The surface this nanobody covers on its target, a Nudix hydrolase domain-containing protein from Paenibacillus, is made of several loops and parts of the neighbouring strands. It mixes charges of both signs with aromatic and small hydrophobic side chains. All structures and effects on binding described here come from a structure prediction model, and none from a laboratory test.

Target sequence: MIVTLHESGWPEPGMGLKYVVIVMKQGEDWILVRHRERSTWEFAGGHIEAGESPDEAAARELYEETGVEAYKLYPLGVYSVRSEEVPASYGMLYFAAVDKFGPLPPYEMEEIRRFREIPEAVTYPGIYPTLIARVTEYTKQLS

Starting nanobody sequence: EVQLVESGGGVVQPGGSLRLSCVASRIIDGLLNIAWYRQTPGNQRDWLATIDRWGDTEYADSVKGRFTVSRDNAKNTVYLQMNSLRPEDTALYYCRDLVRDYWGQGTLVTVSS

Predicted starting complex, target first:
């Protein structure tokens, strides 16, 4: 599995973004969620729906998966995931600086939790290190 | 020791149909993204189809319209429905968990005229 950051723009015409991933932080803490069917932690995210912009998908997924009420959202760029002979899939990476949560909506996620350090049991261990590094670099620039 | 187990392979006449199953062993924490591959002796594995955790599918041109991938999360199972089978579809068929990089042992499909 190869994960590549594409800092801006599309690599080729006709490639569509399939999903968004939002790395949330509140202060120095990482915010992750746990799907009711799993024991692993993941960042908020999901598919971009028909007629939906990536920004709209990110806002929707943030609410649905975390109940967030106030935040600032920063697009960090396109990334691709490639496995042997499988066509690459493309997603948009966001950073969200969270100010306020509401109640967790009754959708797919069972729990939301704050972590000072990224937990070991994550849903996408082959992808997240690359995304975390990008967010960490970006957030250093904000301080 | 998480394992994927394929089943449903067999011998079928050209034009026939088969349904393959890919079942995760009890240790996997839900199926995520599953792909089907096939391999003939002396060749690399060819990607056929993928189904992601949300049920969205993608197909190689060689099987599009004839093969359909689906999933049943309650059974921890992914299916490959193969219709209008041809002799060139004869191969060992594998499923793969793309997130955890697990492979099944394969199930043999033989299409003989």
């Amino acid at each position: 599995m190869i994960v590549t950051l594409h800092e801006s723009g599309w690599p080729e015409p006709g490639m569509g973004l399939k999903y968004v991933v939002i790395v949330m932080k509140q202060g120095e803490d990482w915010i992750l969620v746990r799907h009711r069917e799993r024991s692993t932690w993941e960042f908020a995210g999901g598919h971009i729906e028909a007629g939906e912009s990536p920004d709209e998908a990110a806002a929707r997924e943030l609410y649905e998966e975390t109940g967030v009420e106030a935040y600032k959202l920063y697009p960090l760029g396109v990334y691709s995931v490639r496995s042997e002979e499988v066509p690459a899939s493309y997603g948009m990476l966001y950073f969200a600086a969270v100010d306020k949560f509401g109640p967790l909506p009754p959708y797919e996620m069972e729990e939301i939790r704050r972590f000072r350090e990224i937990p070991e049991a994550v849903t996408y261990p082959g992808i997240y290190p690359t995304l975390i590094a990008r967010v960490t670099e970006y957030t250093k620039q904000l301080s | 020791e998480v394992q994927l187990v394929e089943s449903g392979g067999g011998v079928v006449q050209p034009g026939g149909s088969l349904r393959l199953s890919c079942v995760a062993s009890r240790i996997i924490d839900g199926l995520l993204n599953i792909a089907w591959y096939r391999q003939t002796p002396g060749n690399q594995r060819d990607w056929l189809a993928t189904i992601d955790r949300w049920g969205d599918t993608e197909y190689a041109d060689s099987v599009k319209g004839r093969f359909t991938v689906s999933r049943d999360n309650a059974k921890n199972t992914v299916y490959l429905q193969m219709n209008s089978l041809r002799p060139e579809d004869t191969a060992l068929y594998y499923c793969r968990d793309l997130v955890r990089d697990y492979w099944g042992q394969g199930t043999l499909v033989t299409v003989s005229s």

Numbering runs sequentially along each chain rather than following an antibody scheme. In the starting design, which is the first lead, the binder's CDR1 lies against target Arg38, Ser39 and Thr123. CDR2 reaches target Lys18, Glu42, Gly46, His47 and Tyr124, while CDR3 touches target Val86 and Tyr124. The framework also takes part, with binder Trp47 resting on the target loop from Glu85 to Pro87.

The first variant, L32V/T50N/R53M, is predicted to bind far worse than the current lead. In the lead, binder Leu32 in CDR1 rests against target Arg38 and Thr123, and binder Thr50 in CDR2 grazes target Val86. Binder Arg53, also in CDR2, sits near the like-charged target Arg38 but forms a salt bridge with target Glu42 and a hydrogen bond to Tyr124. Methionine cannot replace that charge pairing, a plausible cost, though the variant has no reliable placement in which to check.

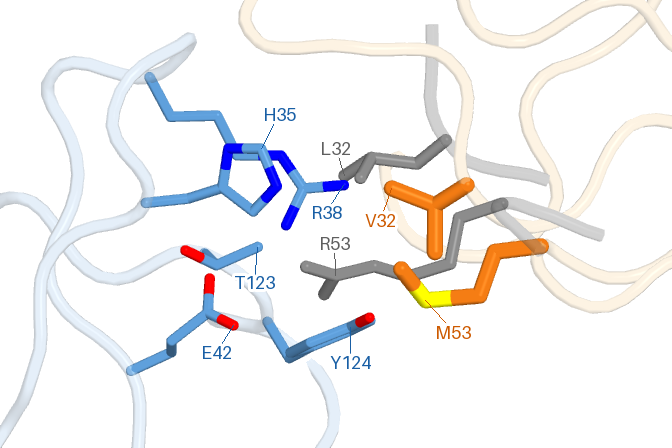
R53M and L32V near target Arg38, Glu42, Thr123 and Tyr124, with old side chains in gray, new ones in orange and target residues in blue. The close-ups each come from a single predicted structure, whose polar contacts are dashed; the text follows the consensus of the predictions, so the two can differ.

D29N/L32F is expected to be a much weaker binder. Binder Asp29 in CDR1 lies against target Arg38 and hydrogen bonds to Ser39, including its backbone. Asparagine keeps the shape but removes a negative charge beside that arginine, while phenylalanine puts a rigid ring in place of binder Leu32. Either could unsettle CDR1, and the model finds no convincing arrangement for the complex.

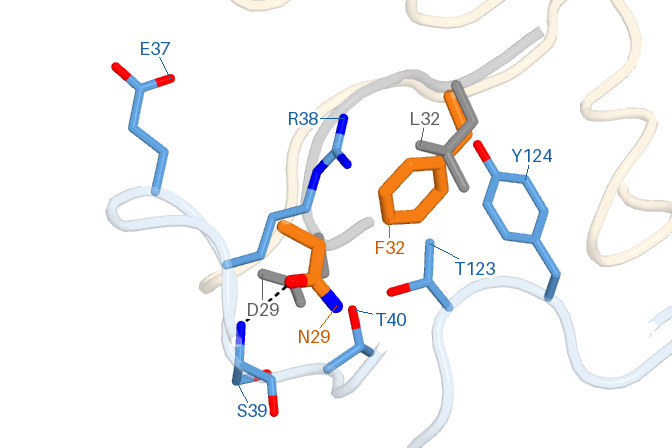
D29N and L32F with target Arg38, Ser39, Thr123 and Tyr124.

With L32Q/R53Q, predicted affinity falls sharply. Glutamine makes binder position 32 polar and leaves position 53 without a charge to pair with target Glu42. Removing the possible repulsion from target Arg38 does not appear to compensate, although the docking is too uncertain to separate these effects.

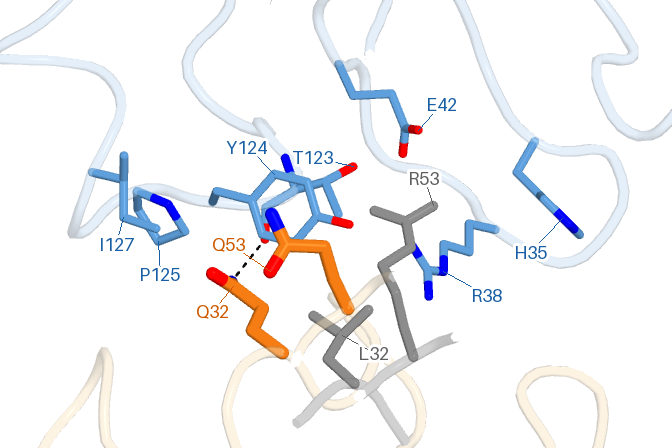
R53Q and L32Q among target His35, Arg38, Glu42, Thr123 and Tyr124.

L32P/D52E/R96K is expected to reduce affinity greatly. Binder Asp52 in CDR2 pairs with target Lys18 and hydrogen bonds to His47, whereas binder Arg96 in CDR3 only brushes target Ser83 and Glu84. Both keep their charge but change their reach, and proline restricts the CDR1 backbone. Geometry may therefore be the problem, but no dependable model of the complex emerges.

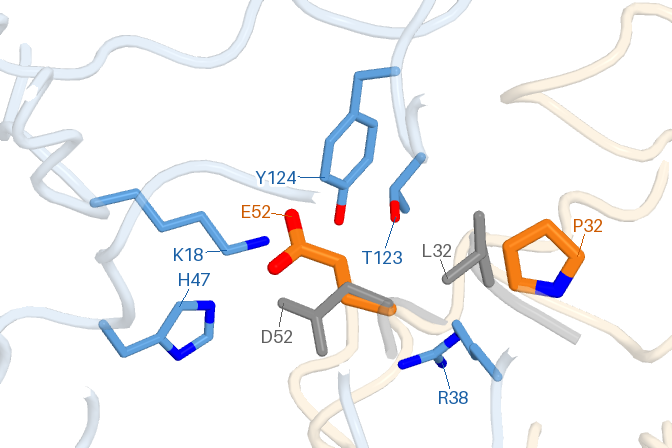
L32P and D52E laid onto the lead's pose, beside target Lys18, Arg38, His47 and Thr123.

The variant L32I/E58N/L98M is predicted to bind much worse. Binder Leu98 in CDR3 sits against target Val86, and binder Glu58 in CDR2 has only a glancing contact with target Pro87. Both leucine replacements stay hydrophobic, and asparagine removes a charge at the margin. The old contacts do not explain so large a drop, and the new ones cannot be established.

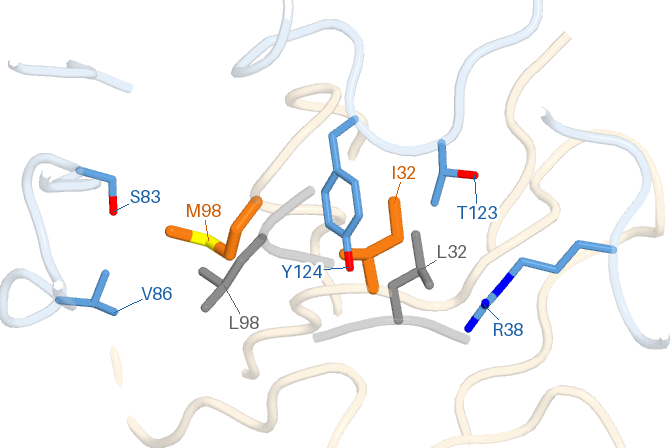
L32I and L98M with target Arg38, Ser83, Val86 and Thr123.

I28L/T50V is expected to enhance affinity, and it becomes the current lead. Binder position 28 in CDR1 has no consistent target contact before or after. At binder position 50, replacing threonine's hydroxyl with a methyl turns a faint touch on target Val86 into real packing. Nearby, binder Arg96 gains a salt bridge with target Glu84, while framework Tyr37 of the binder loses its hydrogen bond to that residue's backbone. The hydrophobic match of valine against valine is the likeliest explanation, though the edits are not tested apart.

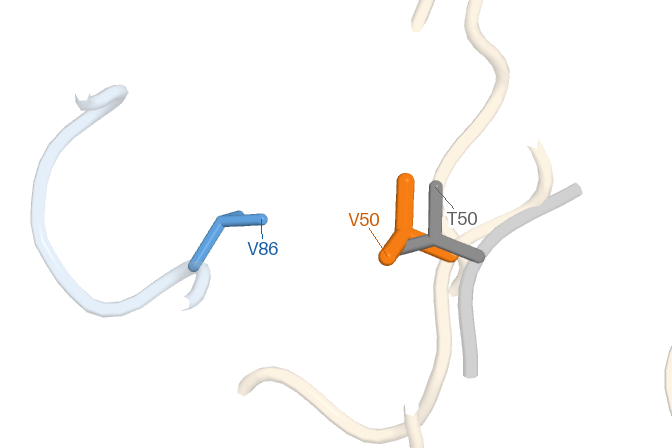
T50V next to target Val86.

Made on this lead, D29Y/L32F is expected to be a far weaker binder. Binder Asp29 now hydrogen bonds to the backbone of target Thr40 as well as to Ser39. Tyrosine replaces its compact carboxylate with a large neutral ring, and phenylalanine adds a second ring to CDR1. Crowding and lost hydrogen bonds are both possible, since the binder's position is left unresolved.

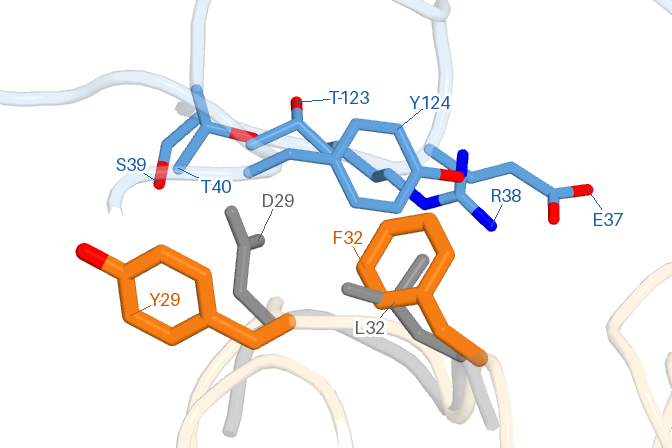
D29Y and L32F by target Arg38, Ser39, Thr40 and Thr123.

Predicted binding is also far worse for D56A/L98K. In the lead, binder Asp56 in CDR2 lies against target His47 and hydrogen bonds to it, which an alanine side chain cannot do. Lysine brings a charge to the spot where binder Leu98 covers the nonpolar target Val86. Either mismatch might account for the failure to dock convincingly.

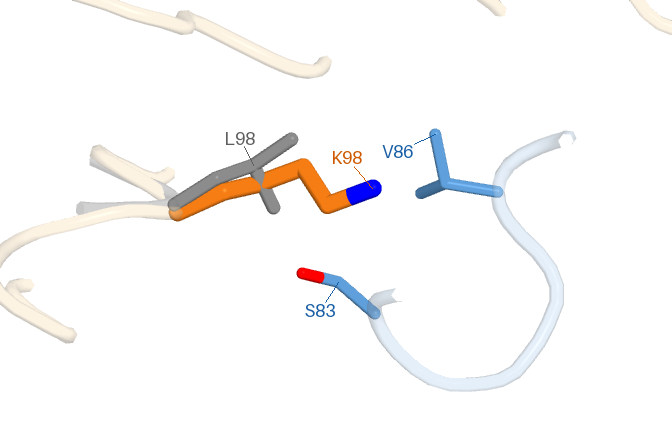
L98K superimposed on the lead's pose, near target Ser83 and Val86.

L32D/V50T/E58D is predicted to bind worse than the current lead. Here the new contacts can be read. Binder Asp32 forms a salt bridge with target Arg38 and lies against Tyr124 instead of Thr123. However, binder Thr50 again only skims target Val86, and the shorter binder Asp58 loses the salt bridge that Glu58 makes with target Lys18 in this lead. Binder Tyr37 regains its hydrogen bond to the target Glu84 backbone, and binder Arg100 comes close to the like-charged target Arg38. The result fits a preference for valine at position 50, without isolating it.

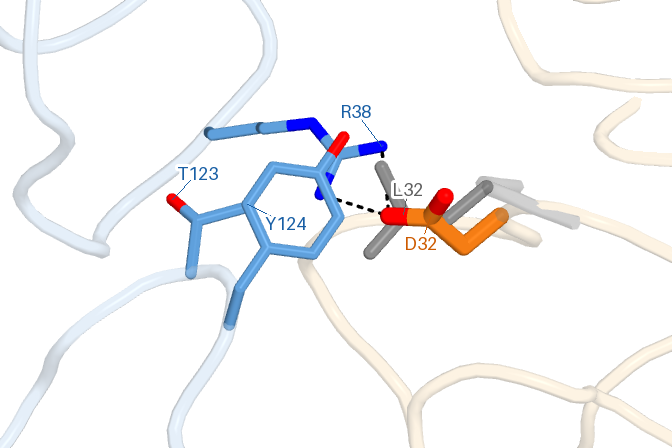
L32D with target Arg38, Thr123 and Tyr124.

W54H/V99Y is expected to leave affinity about the same, so it is not carried forward. Binder Trp54 in CDR2 spans target Tyr19, Gly46 and His47, whereas the smaller histidine reaches only His47. In CDR3, binder Val99 touches only target Tyr124, while tyrosine extends to Met1, Val81 and Ile127 as well. CDR1 also adjusts: binder Leu28 and Asp29 pick up contacts with target Glu37, and binder Leu32 moves from target Thr123 to Tyr124. Packing gained at one site may offset packing lost at the other, or both edits may matter little.

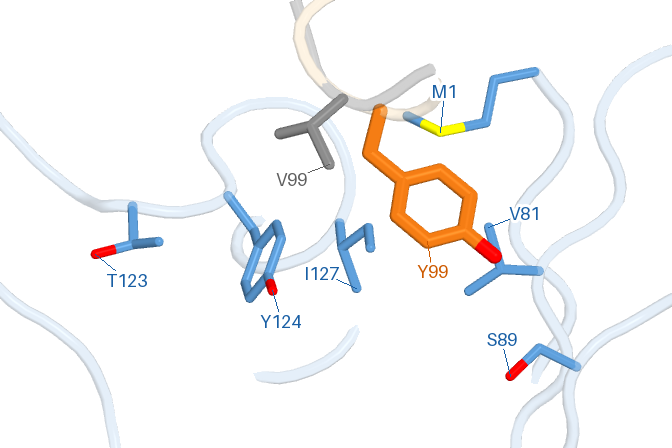
V99Y among target Met1, Val81, Tyr124 and Ile127.

A large loss of affinity is predicted for L32G/V50I/V99G. The glycines remove the binder side chains that meet target Arg38, Thr123 and Tyr124, and probably loosen both CDR1 and CDR3. Isoleucine adds bulk where binder Val50 meets target Val86, but with no trustworthy placement its fit cannot be judged.

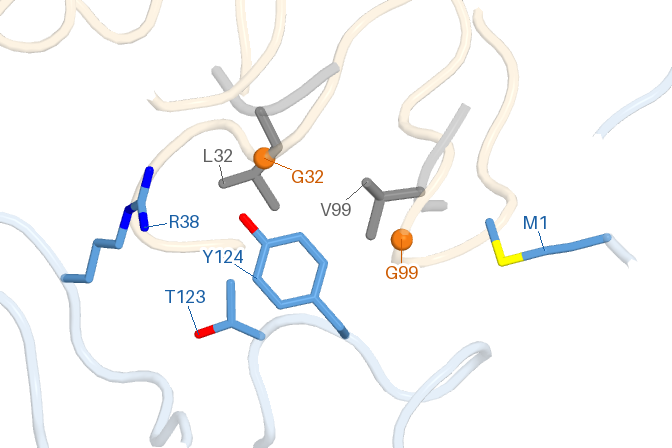
V99G and L32G with target Met1, Arg38, Thr123 and Tyr124.

D29K/D56N is expected to be a much weaker binder than the current lead. Lysine at binder position 29 would put a positive charge beside target Arg38 and could not accept the hydrogen bonds that aspartate takes from the adjoining loop. Asparagine at binder position 56 could in principle still bond to target His47. The charge reversal looks the harsher edit, although the modelled complex is too uncertain to confirm this.

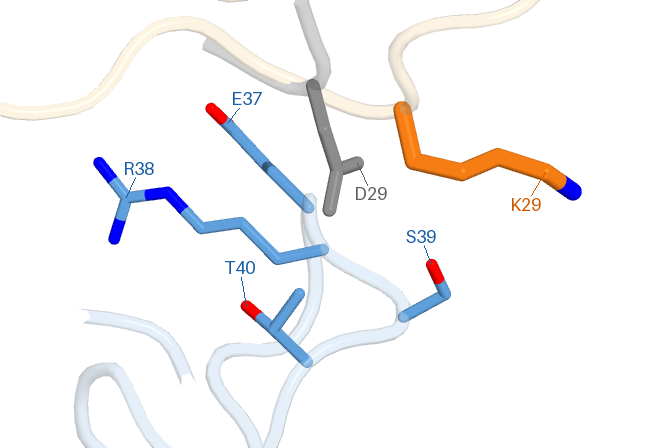
D29K beside target Glu37, Arg38, Ser39 and Thr40.

R53Y/D56K is predicted to bind far worse. Tyrosine cannot keep binder Arg53's salt bridge to target Glu42. Lysine reverses the charge of the binder residue that meets target His47, in a region that also holds target Lys18. No credible docking is found, which is consistent with CDR2 needing its charges where they are.

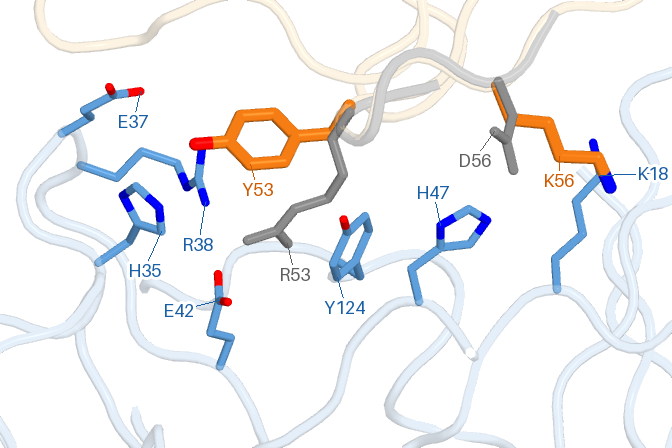
R53Y and D56K laid onto the lead's pose, with target Lys18, Arg38, Glu42, His47 and Tyr124.

D29E/N33T/E58D is expected to be a stronger binder and takes over as the current lead. Binder Glu29 keeps the negative charge, the packing against target Arg38 and Ser39, and the hydrogen bonds to Ser39, though not the one to Thr40. Binder position 33 in CDR1 has no lasting target contact as either residue, and binder Asp58 gives up the salt bridge to target Lys18. Binder Leu98 gains contact with target Ser83, while binder Leu32 and Trp47 lose theirs with target Arg38 and Glu85, respectively. These contacts do not explain the gain, and no single edit can be credited.

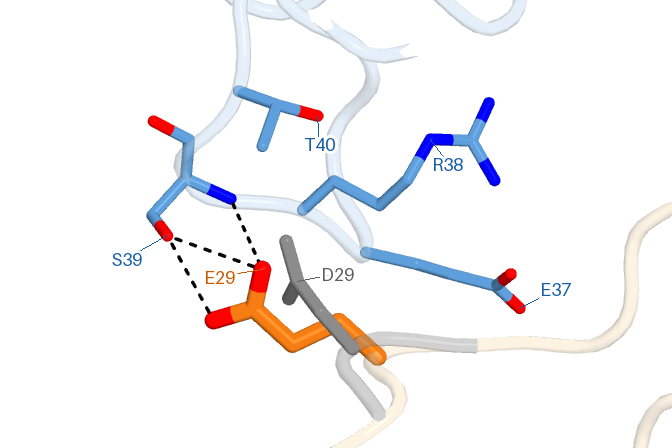
D29E alongside target Glu37, Arg38, Ser39 and Thr40.

Against this lead, E29D/L32R is expected to reduce affinity severely. Aspartate at binder position 29 docks well in the earlier leads, so suspicion falls on the arginine. It replaces the binder leucine resting on target Thr123 with a long cation near target Arg38. Repulsion is a reasonable inference, but the variant's orientation on the target remains undetermined.

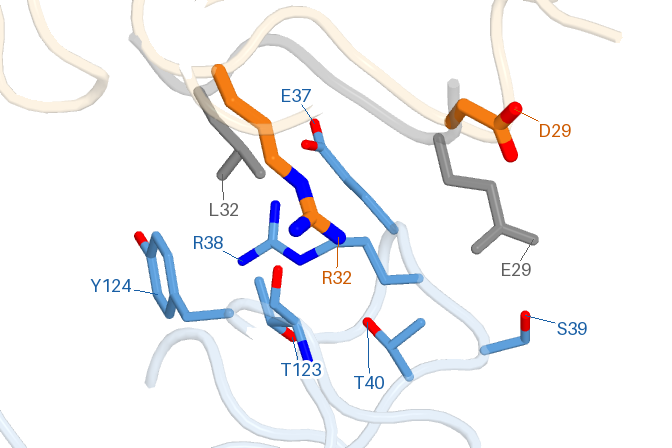
L32R and E29D superimposed on the lead's pose, near target Arg38, Ser39, Thr123 and Tyr124.

The best design overall carries I28L/D29E/N33T/T50V/E58D. It is predicted to bind better than the starting nanobody, with moderate confidence in the modelled interface.

Final sequence: EVQLVESGGGVVQPGGSLRLSCVASRILEGLLTIAWYRQTPGNQRDWLAVIDRWGDTDYADSVKGRFTVSRDNAKNTVYLQMNSLRPEDTALYYCRDLVRDYWGQGTLVTVSS

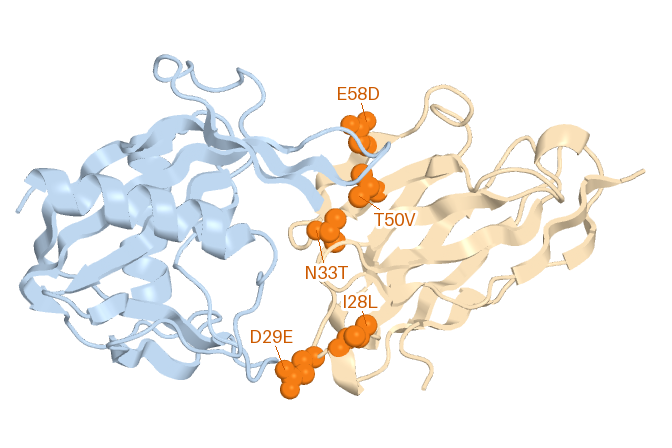
The whole final complex, with the target in pale blue, the binder in pale orange and side chains that differ from the start as orange spheres.

On this target, the predictions favor hydrophobic cover for Val86, supplied by binder Trp47, Val50 and Leu98, with binder Arg96 pairing with the nearby target Glu84. They favor an acidic side chain at binder position 29 for target Arg38 and Ser39, arginine at binder position 53 for target Glu42 and Tyr124, and aspartate at binder position 56 for target His47. Binder Trp54 covers target Tyr19, Gly46 and His47, and binder Val99 meets target Tyr124, although histidine and tyrosine are tolerated together at these two positions. Leucine is the safest choice at binder position 32, against target Thr123: every variant that replaces it is predicted to bind worse, and only the one with aspartate still docks credibly.

The predictions argue against positive charges at binder positions 29 and 32 near target Arg38, polar or charged groups facing target Val86, and giving up the charges at binder positions 53 and 56. Because every variant combines edits, these preferences are inferred from patterns rather than established one position at a time.